# Nanobody mutations against an acyl carrier protein

The target was an acyl carrier protein from Acidobacteriota.

Target sequence: MSNQELTERVRGIIAASQHLAPEKVTADSTFEELGIDSLDGINILFAVESEFNINIPDDAAQSIRSVRDVVDGIAKLLDQGQEGQAALRA

Starting nanobody, numbered sequentially along the chain: QVQLVETGGGLVQPGGSLRLSCTASGFTSSSGIYTWYRQAPGKQRELVAVILGRYDETNYTDSVRGRFTISRDNTKNMVYLQMNSLKPEDTAVYYCNVGLRPSWGQGTQVTVSS

The predicted pose of the binder on its target:
């Protein structure tokens, strides 16, 4: 999956979740700019985990502040191999 | 594997209070994410309250803001939800969770009825 495709899918999830016009959610938009609070952020990240079938560590989740942070985090998890993360899920 | 047990539910009159407790057996982190969810009959489970342990930050859904307080005691692996000024619409099974991927237990029933 290309980084561009990943970015578009993440933008779509966030726009739908927060009822925002798609053009307002850019790759570099911050959660603060978009009015996304911590409770909204948890719901977004849960949707992201479901969409990409990944496990976001709690520390990483709490450091996310922007669309780019989400995309970079997903890309890193997918690149590191989900099978390693799944093997450690116990 | 984290196992979660919710307690403290019950039948209460409108305007009453309850304190829910969540005991986590297994590893928990002082910087973890702790949440309470609820599911009313015929509705989807909804996120009610969160603690972001890294920042000691709490937040709530609008329908409970000012009435509910989430807290934790890491020394006892406990998470709490203090519920004040309860309303009939708060009637639901309440669940706690650690992390983003929920591991749903039995929950604890809260019923607010006159």
């Amino acid at each position: 999956m290309s980084n561009q495709e990943l970015t578009e899918r993440v933008r779509g999830i966030i726009a739908a979740s927060q009822h925002l016009a798609p053009e307002k959610v850019t790759a570099d938009s911050t959660f603060e700019e978009l009015g996304i609070d911590s409770l909204d952020g948890i719901n977004i990240l849960f949707a992201v985990e479901s969409e990409f079938n990944i496990n976001i560590p709690d520390d990483a989740a709490q450091s996310i502040r922007s669309v780019r942070d989400v995309v970079d985090g997903i890309a890193k998890l997918l690149d590191q191999g989900q099978e390693g993360q799944a093997a450690l899920r116990a | 594997q984290v196992q979660l047990v919710e307690t403290g539910g019950g039948l209460v009159q409108p305007g009453g209070s309850l304190r829910l407790s969540c005991t986590a057996s297994g590893f928990t982190s002082s910087s973890g994410i702790y949440t309470w969810y609820r599911q009313a009959p015929g509705k989807q489970r909804e996120l009610v309250a969160v603690i972001l342990g890294r920042y000691d930050e709490t937040n709530y859904t609008d329908s409970v803001r000012g009435r509910f307080t989430i807290s934790r005691d890491n020394t006892k692996n406990m998470v709490y939800l203090q519920m004040n000024s309860l309303k009939p619409e708060d009637t639901a099974v309440y669940y706690c969770n650690v992390g983003l991927r929920p591991s749903w237990g039995q929950g604890t029933q809260v019923t607010v009825s006159s």

All structures and binding outcomes described here were predicted computationally, not measured.

## The CDR loops around target I42 and Q62

The first mutant combined I33->D in CDR1 with L100->M in CDR3 and was expected to hurt binding severely. In the starting design, binder I33 packed against target I42, D58 and Q62, while binder L100 lay against target I42, L45, E49, I56 and A61. The mutant had no reliable bound structure. An aspartate beside target D58 may have been repelled, but the two mutations could not be judged separately.

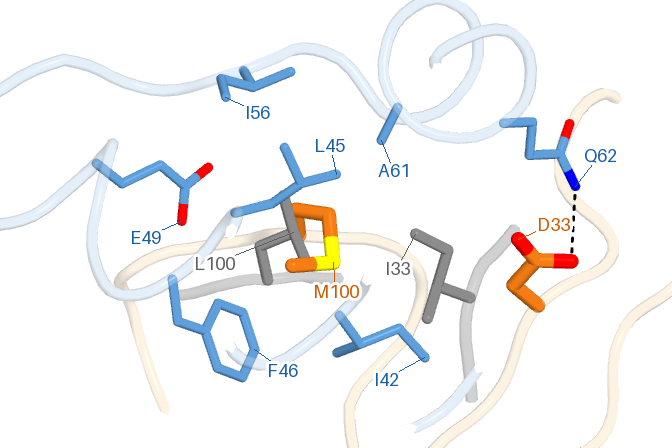
Binder L100->M and I33->D near target I42, L45, E49 and Q62, with old side chains in gray, new ones in orange and target residues in blue. Each close-up shows one of several predicted models, with close polar atoms joined by dashes; the text follows the consensus of the predictions, so the two can differ.

On its own, L52->D in CDR2 was also expected to hurt greatly. The leucine had rested against target Q62, and with aspartate the binding geometry became uncertain. Placing a charge there probably cost both nonpolar packing and the energy needed to strip water from a carboxylate.

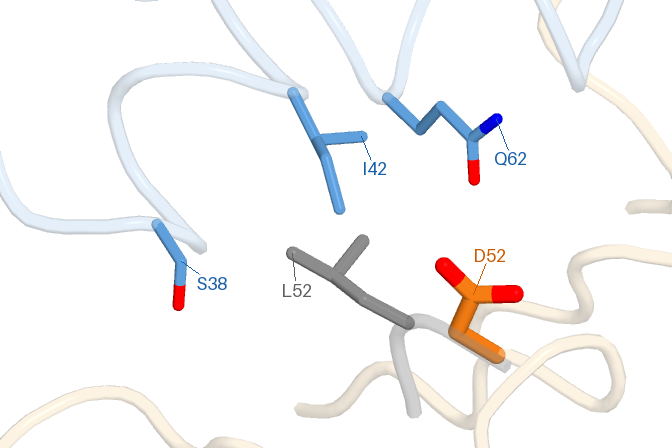
Binder L52->D with target S38, I42 and Q62.

The CDR2 mutation R54->V was expected to hurt, though less drastically. Binder R54 had hydrogen-bonded to target S63 and the backbone of target D59, and engaged target Q62 through packing and its own backbone. Valine kept no consistent contact, and the hydrogen bonds from binder S31 to target D59 and binder E57 to target S38 also disappeared. It may have been too short to hold this edge of the site.

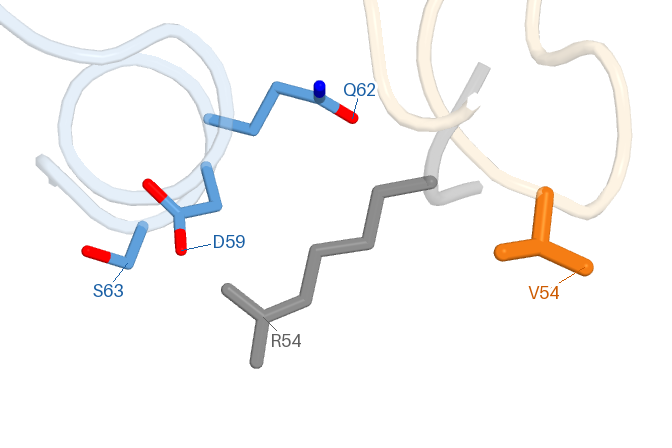
Binder R54->V with target D59, Q62 and S63.

A large loss of binding was expected when L52->F and N59->D in CDR2 were joined with G99->L in CDR3. Binder N59 had hydrogen-bonded to target D37 and S38 and packed against L39, whereas binder G99 only grazed target D58. No dependable complex emerged. A new negative charge near target D37 was one possible cause, and crowding by the larger residues at binder 52 and 99 was another.

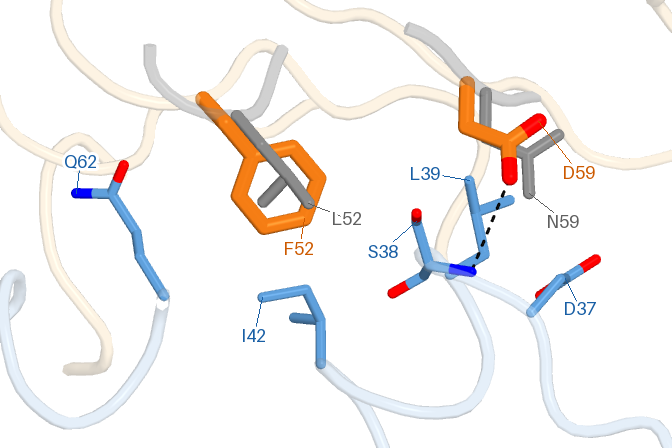
Binder N59->D and L52->F with target D37, S38, L39, I42 and Q62.

Next, L100->N alone was expected to hurt. Its placement was too uncertain to show new contacts, but asparagine is short and polar, and it probably could not cover the nonpolar surface of target I42 and L45 as leucine had.

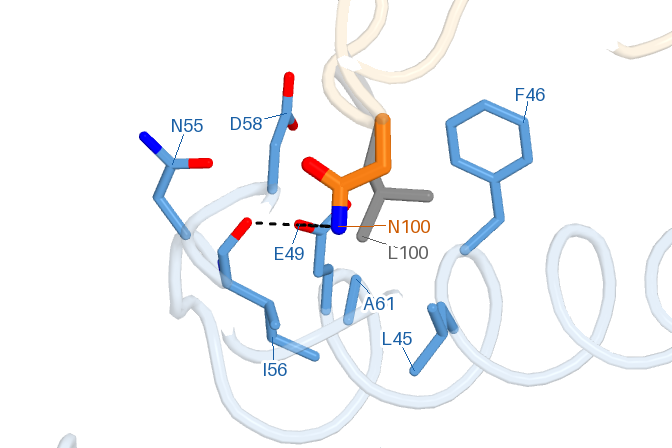
Binder L100->N with target L45, F46, E49, I56 and A61.

Changing CDR2 with L52->H, R54->I and Y55->L was expected to hurt substantially. All three original residues had packed against target Q62, so the mutant altered much of that glutamine's surroundings at once. The model offered no convincing arrangement of the two proteins, and no single mutation could be blamed.

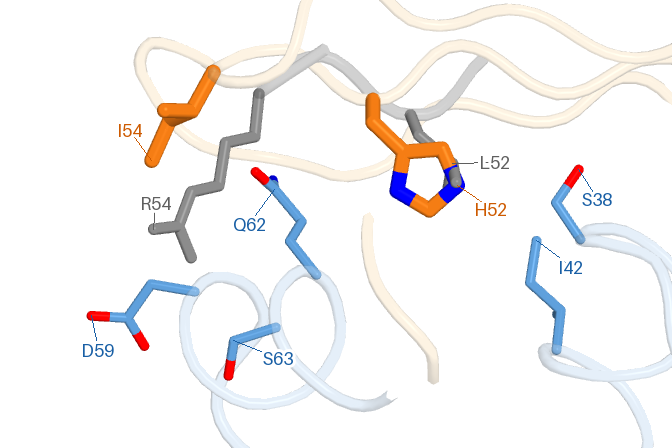
Binder R54->I and L52->H with target I42, D59, Q62 and S63.

The mutant carrying G32->Y and I33->F in CDR1, together with R54->I, was likewise expected to hurt badly. Binder G32 had made only glancing contact with target D58 and Q62, next to the closely packed binder I33. Adjacent aromatic rings might have overfilled this space, although no trustworthy structure was available to check that or to assess position 54.

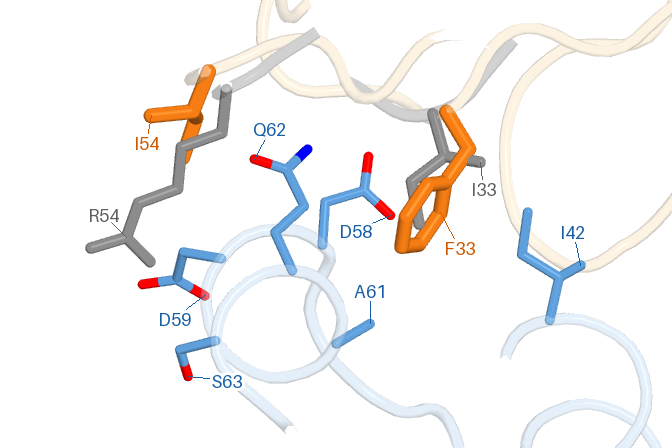
Binder I33->F and R54->I with target I42, D58, D59 and Q62.

## The later part of CDR2

Together, Y55->T and N59->L in CDR2 were expected to hurt. Threonine offered less surface than the tyrosine that had lain against target Q62, and leucine could not reproduce the asparagine's side-chain hydrogen bonds to target D37 and S38. Either might have mattered, since the docking of this mutant was unresolved.

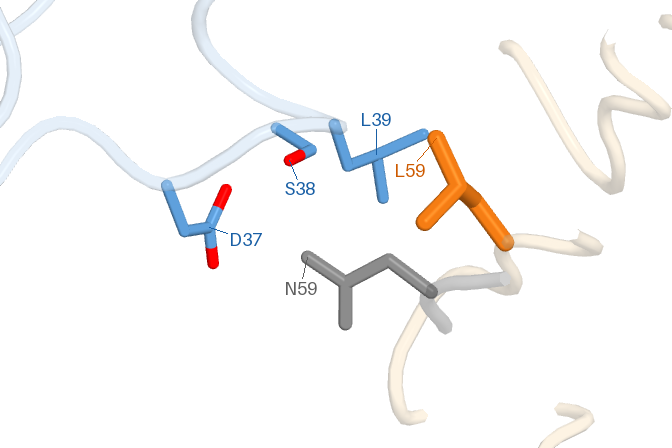
Binder N59->L with target D37, S38 and L39.

Pairing Y55->T with E57->D, also in CDR2, was expected to hurt as well. Neither new residue stayed in contact with the target, so the packing on target Q62 and the glutamate's hydrogen bond to target S38 were lost. Both side chains had been shortened, which suggested a problem of reach. The starting design remained the running best.

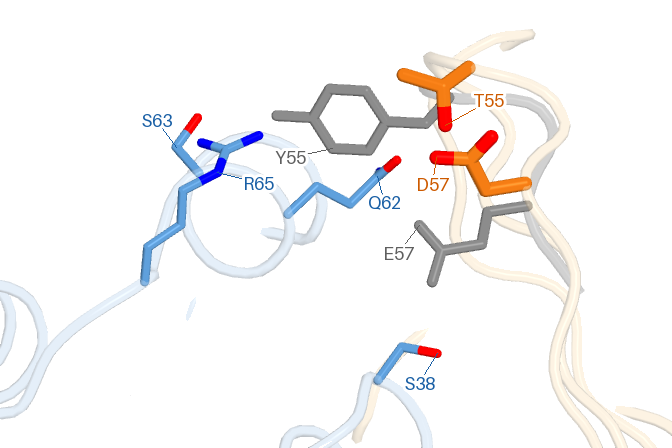
Binder Y55->T and E57->D with target S38, Q62, S63 and R65.

## CDR1 and CDR2 beside target D58 and Q62

A steep drop in binding was expected from the single mutation I33->Y. Isoleucine had fitted among target I42, D58 and Q62 while its backbone hydrogen-bonded to D58, and tyrosine left no well-defined complex. Together with the earlier aspartate and phenylalanine mutants, this suggested a position suited to a compact aliphatic side chain.

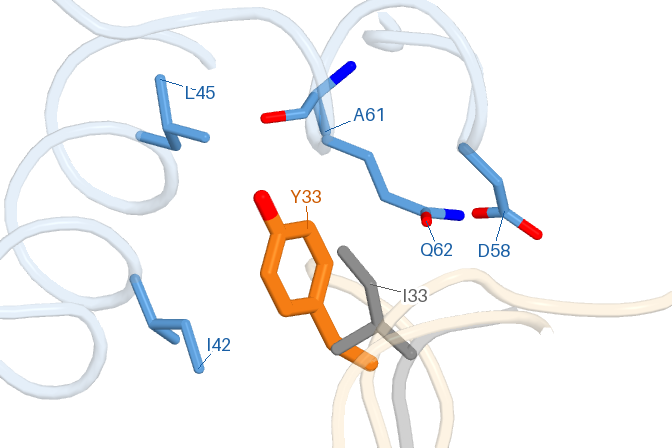
Binder I33->Y with target I42, L45, D58, A61 and Q62.

The combination of S31->G in CDR1 and L52->N was expected to hurt heavily. Binder S31 had hydrogen-bonded to target D59 and, through its backbone, to target Q62. Glycine removed the hydroxyl, while asparagine put a polar group where leucine had packed on Q62. The binding mode was uncertain, so their contributions stayed unknown.

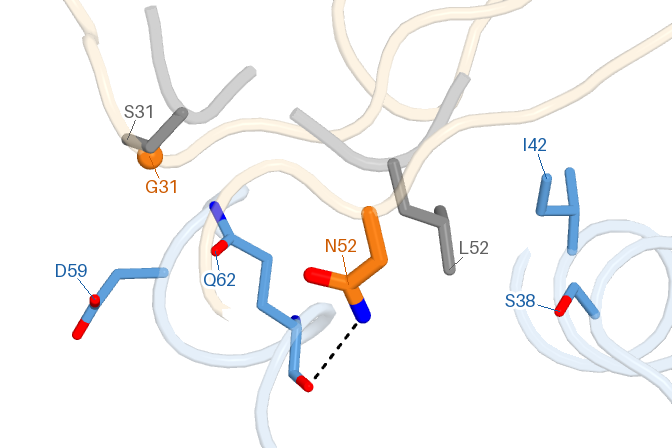
Binder L52->N and S31->G with target S38, I42, D59 and Q62.

With I33->Y, L52->T and R54->Y, the mutant was again expected to hurt severely. Each replaced residue had touched target Q62, and their replacements could not be placed reliably. Because I33->Y alone had already caused a large predicted loss, this result said little about the other two mutations.

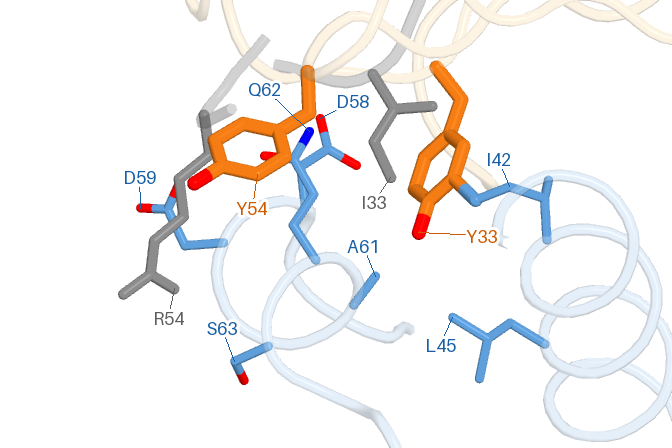
Binder I33->Y and R54->Y with target I42, D58, D59, Q62 and S63.

The pair S31->R in CDR1 and G53->T in CDR2 was expected to help. In place of the serine's hydrogen bonds, binder R31 formed a salt bridge with target D58, and binder T53 kept the glycine's backbone hydrogen bond to target Q62. Binder G32 took up a backbone bond to target D58 as binder I33 lost one. Binder L52 also reached target I42, while binder R101 let go of target N55.

A positive charge plausibly suited this acidic stretch of the target, but neither mutation was tested alone. Both were carried forward in the new running best.

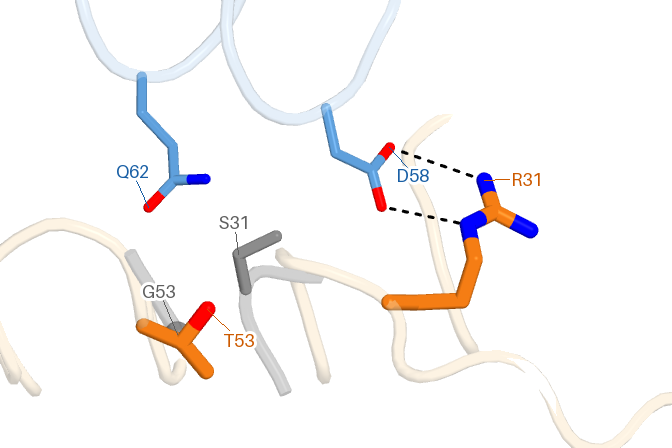
Binder S31->R and G53->T with target D58 and Q62, the old binder being superimposed on the new pose.

## The span from target L39 to F46 and E49

Adding R54->I in CDR2 with R101->Q and P102->R in CDR3 was expected to help further. Binder I54 gave up the arginine's polar links to target D59 and S63, but packed against target D59 and Q62 and kept the backbone bond to Q62. Binder R101 had made a backbone hydrogen bond to target E49, whereas glutamine merely brushed target F46.

Proline at binder 102 had touched only target F46. Arginine there packed against target F46, E49 and S50, formed a salt bridge with E49, and hydrogen-bonded to target N53 and the backbone of target I54. Binder framework residues Y37 and W104 also settled against F46.

The gain belonged to the three mutations together, and all entered the running best. R54->I had appeared in two poorly scoring mutants, which showed how little such combinations reveal about any one member.

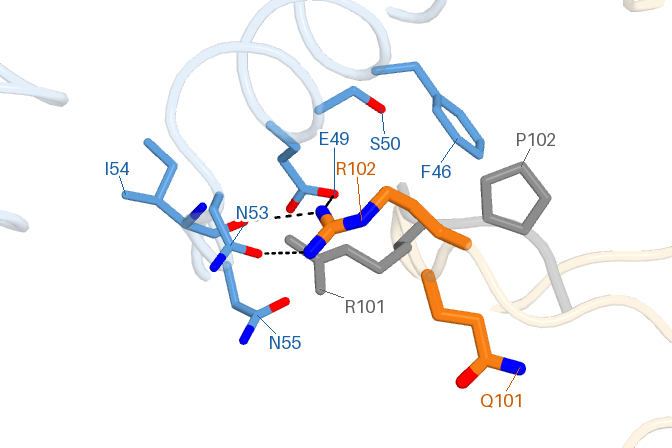
Binder P102->R and R101->Q with target F46, E49, S50, N53 and I54.

Against this running best, the CDR2 mutations T53->L and N59->S were expected to hurt. Leucine preserved the backbone bond to target Q62, and serine still packed on target L39 but hydrogen-bonded to target D37 instead of S38. Binder Y37 lost target F46, binder L47 lost target N43, and binder G32 lost a backbone bond to Q62. Other contacts appeared, including a salt bridge from binder E57 to target R65, so the contacts did not clearly explain the result. Neither mutation was kept.

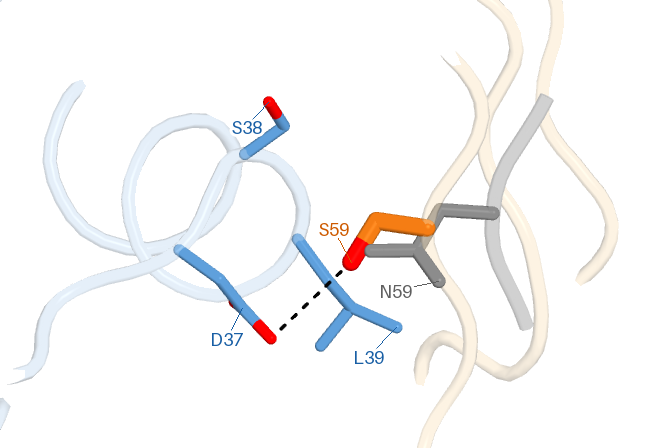
Binder N59->S with target D37, S38 and L39.

Shortening a CDR3 side chain with L100->S was expected to hurt too. The leucine's packing against target I42, L45 and E49 gave way to a backbone hydrogen bond with target D58. Binder R31 gained a backbone bond to target Q62, but binder G32 lost its bonds to D58 and Q62, and binder R102 lost contact with target S50. Like asparagine, serine probably left too much nonpolar surface uncovered, and the running best retained leucine.

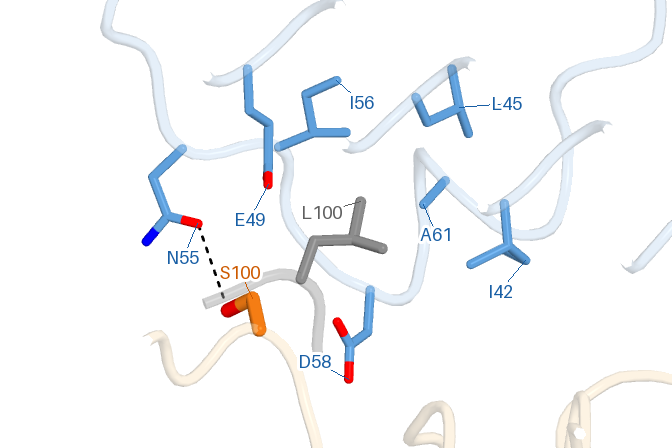
Binder L100->S with target I42, L45, E49 and D58.

At the same position, L100->R was expected to help. Arginine preserved the packing on target I42, L45 and E49 and extended it to F46. It also formed salt bridges with target E49 and D58 and hydrogen-bonded to the backbone of target I56. Elsewhere, binder V50 reached target I42, and binder R31 and G99 made backbone bonds to target Q62 and N55, respectively. Binder G32 lost its backbone bonds, and binder L47 left target N43.

The likely explanation was that arginine's hydrocarbon stem did the work of leucine while its charged tip reached the surrounding acids, a combination that neither serine nor asparagine could offer. This mutant became the running best.

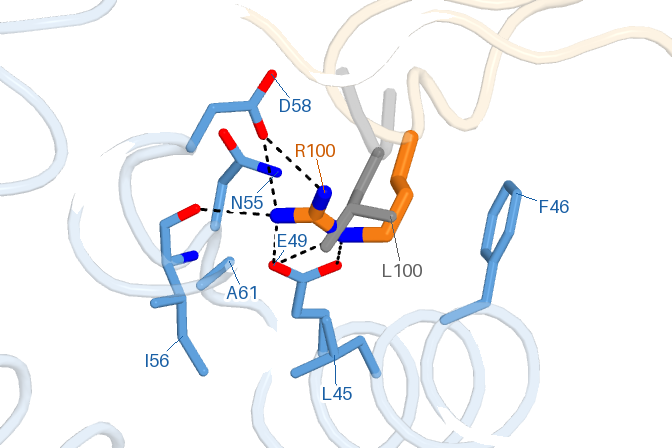
Binder L100->R with target L45, F46, E49, I56 and D58.

## The interface as a whole

The best design overall carried S31->R, G53->T, R54->I, L100->R, R101->Q and P102->R. It had a confidently modelled interface and was expected to bind far better than the starting nanobody.

Final sequence: QVQLVETGGGLVQPGGSLRLSCTASGFTSSRGIYTWYRQAPGKQRELVAVILTIYDETNYTDSVRGRFTISRDNTKNMVYLQMNSLKPEDTAVYYCNVGRQRSWGQGTQVTVSS

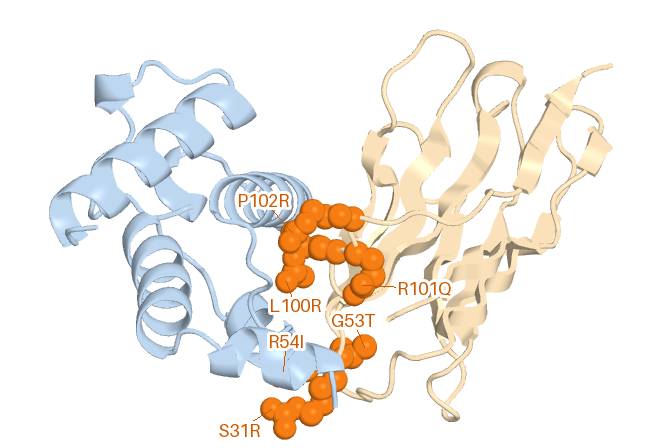
The final complex, with the target in pale blue, the binder in pale orange and side chains that differ from the start as orange spheres.

The predictions favored covering the nonpolar patch of target L39, I42, L45 and F46 and placing positive charge at its acidic border. Binder R100 did both, and was the only mutation shown to help in isolation. Framework L47 and CDR2 V50 covered target L39 and I42, while framework Y37 and W104 met F46. Binder R31 and R102 arrived in helpful combinations, but held the final complex through hydrogen bonds, so their earlier salt bridges could not be assumed to be essential.

Around target Q62, the predictions favored close packing by aliphatic I33 and L52 and aromatic Y55, supported by backbone hydrogen bonds from binder 31, 53 and 54. Position 54 accommodated arginine or, in combination, isoleucine. Binder N59 supplied an amide for target S38 and packed on L39. Every mutant that replaced it or Y55 fared worse, though always alongside other mutations.

The clearest choices to avoid were tyrosine at binder 33, aspartate at 52, valine at 54 and short polar residues at 100. More tentatively, the predictions argued against other bulky rings at 33, other replacements for L52, and new acidic side chains facing target D37 or D58.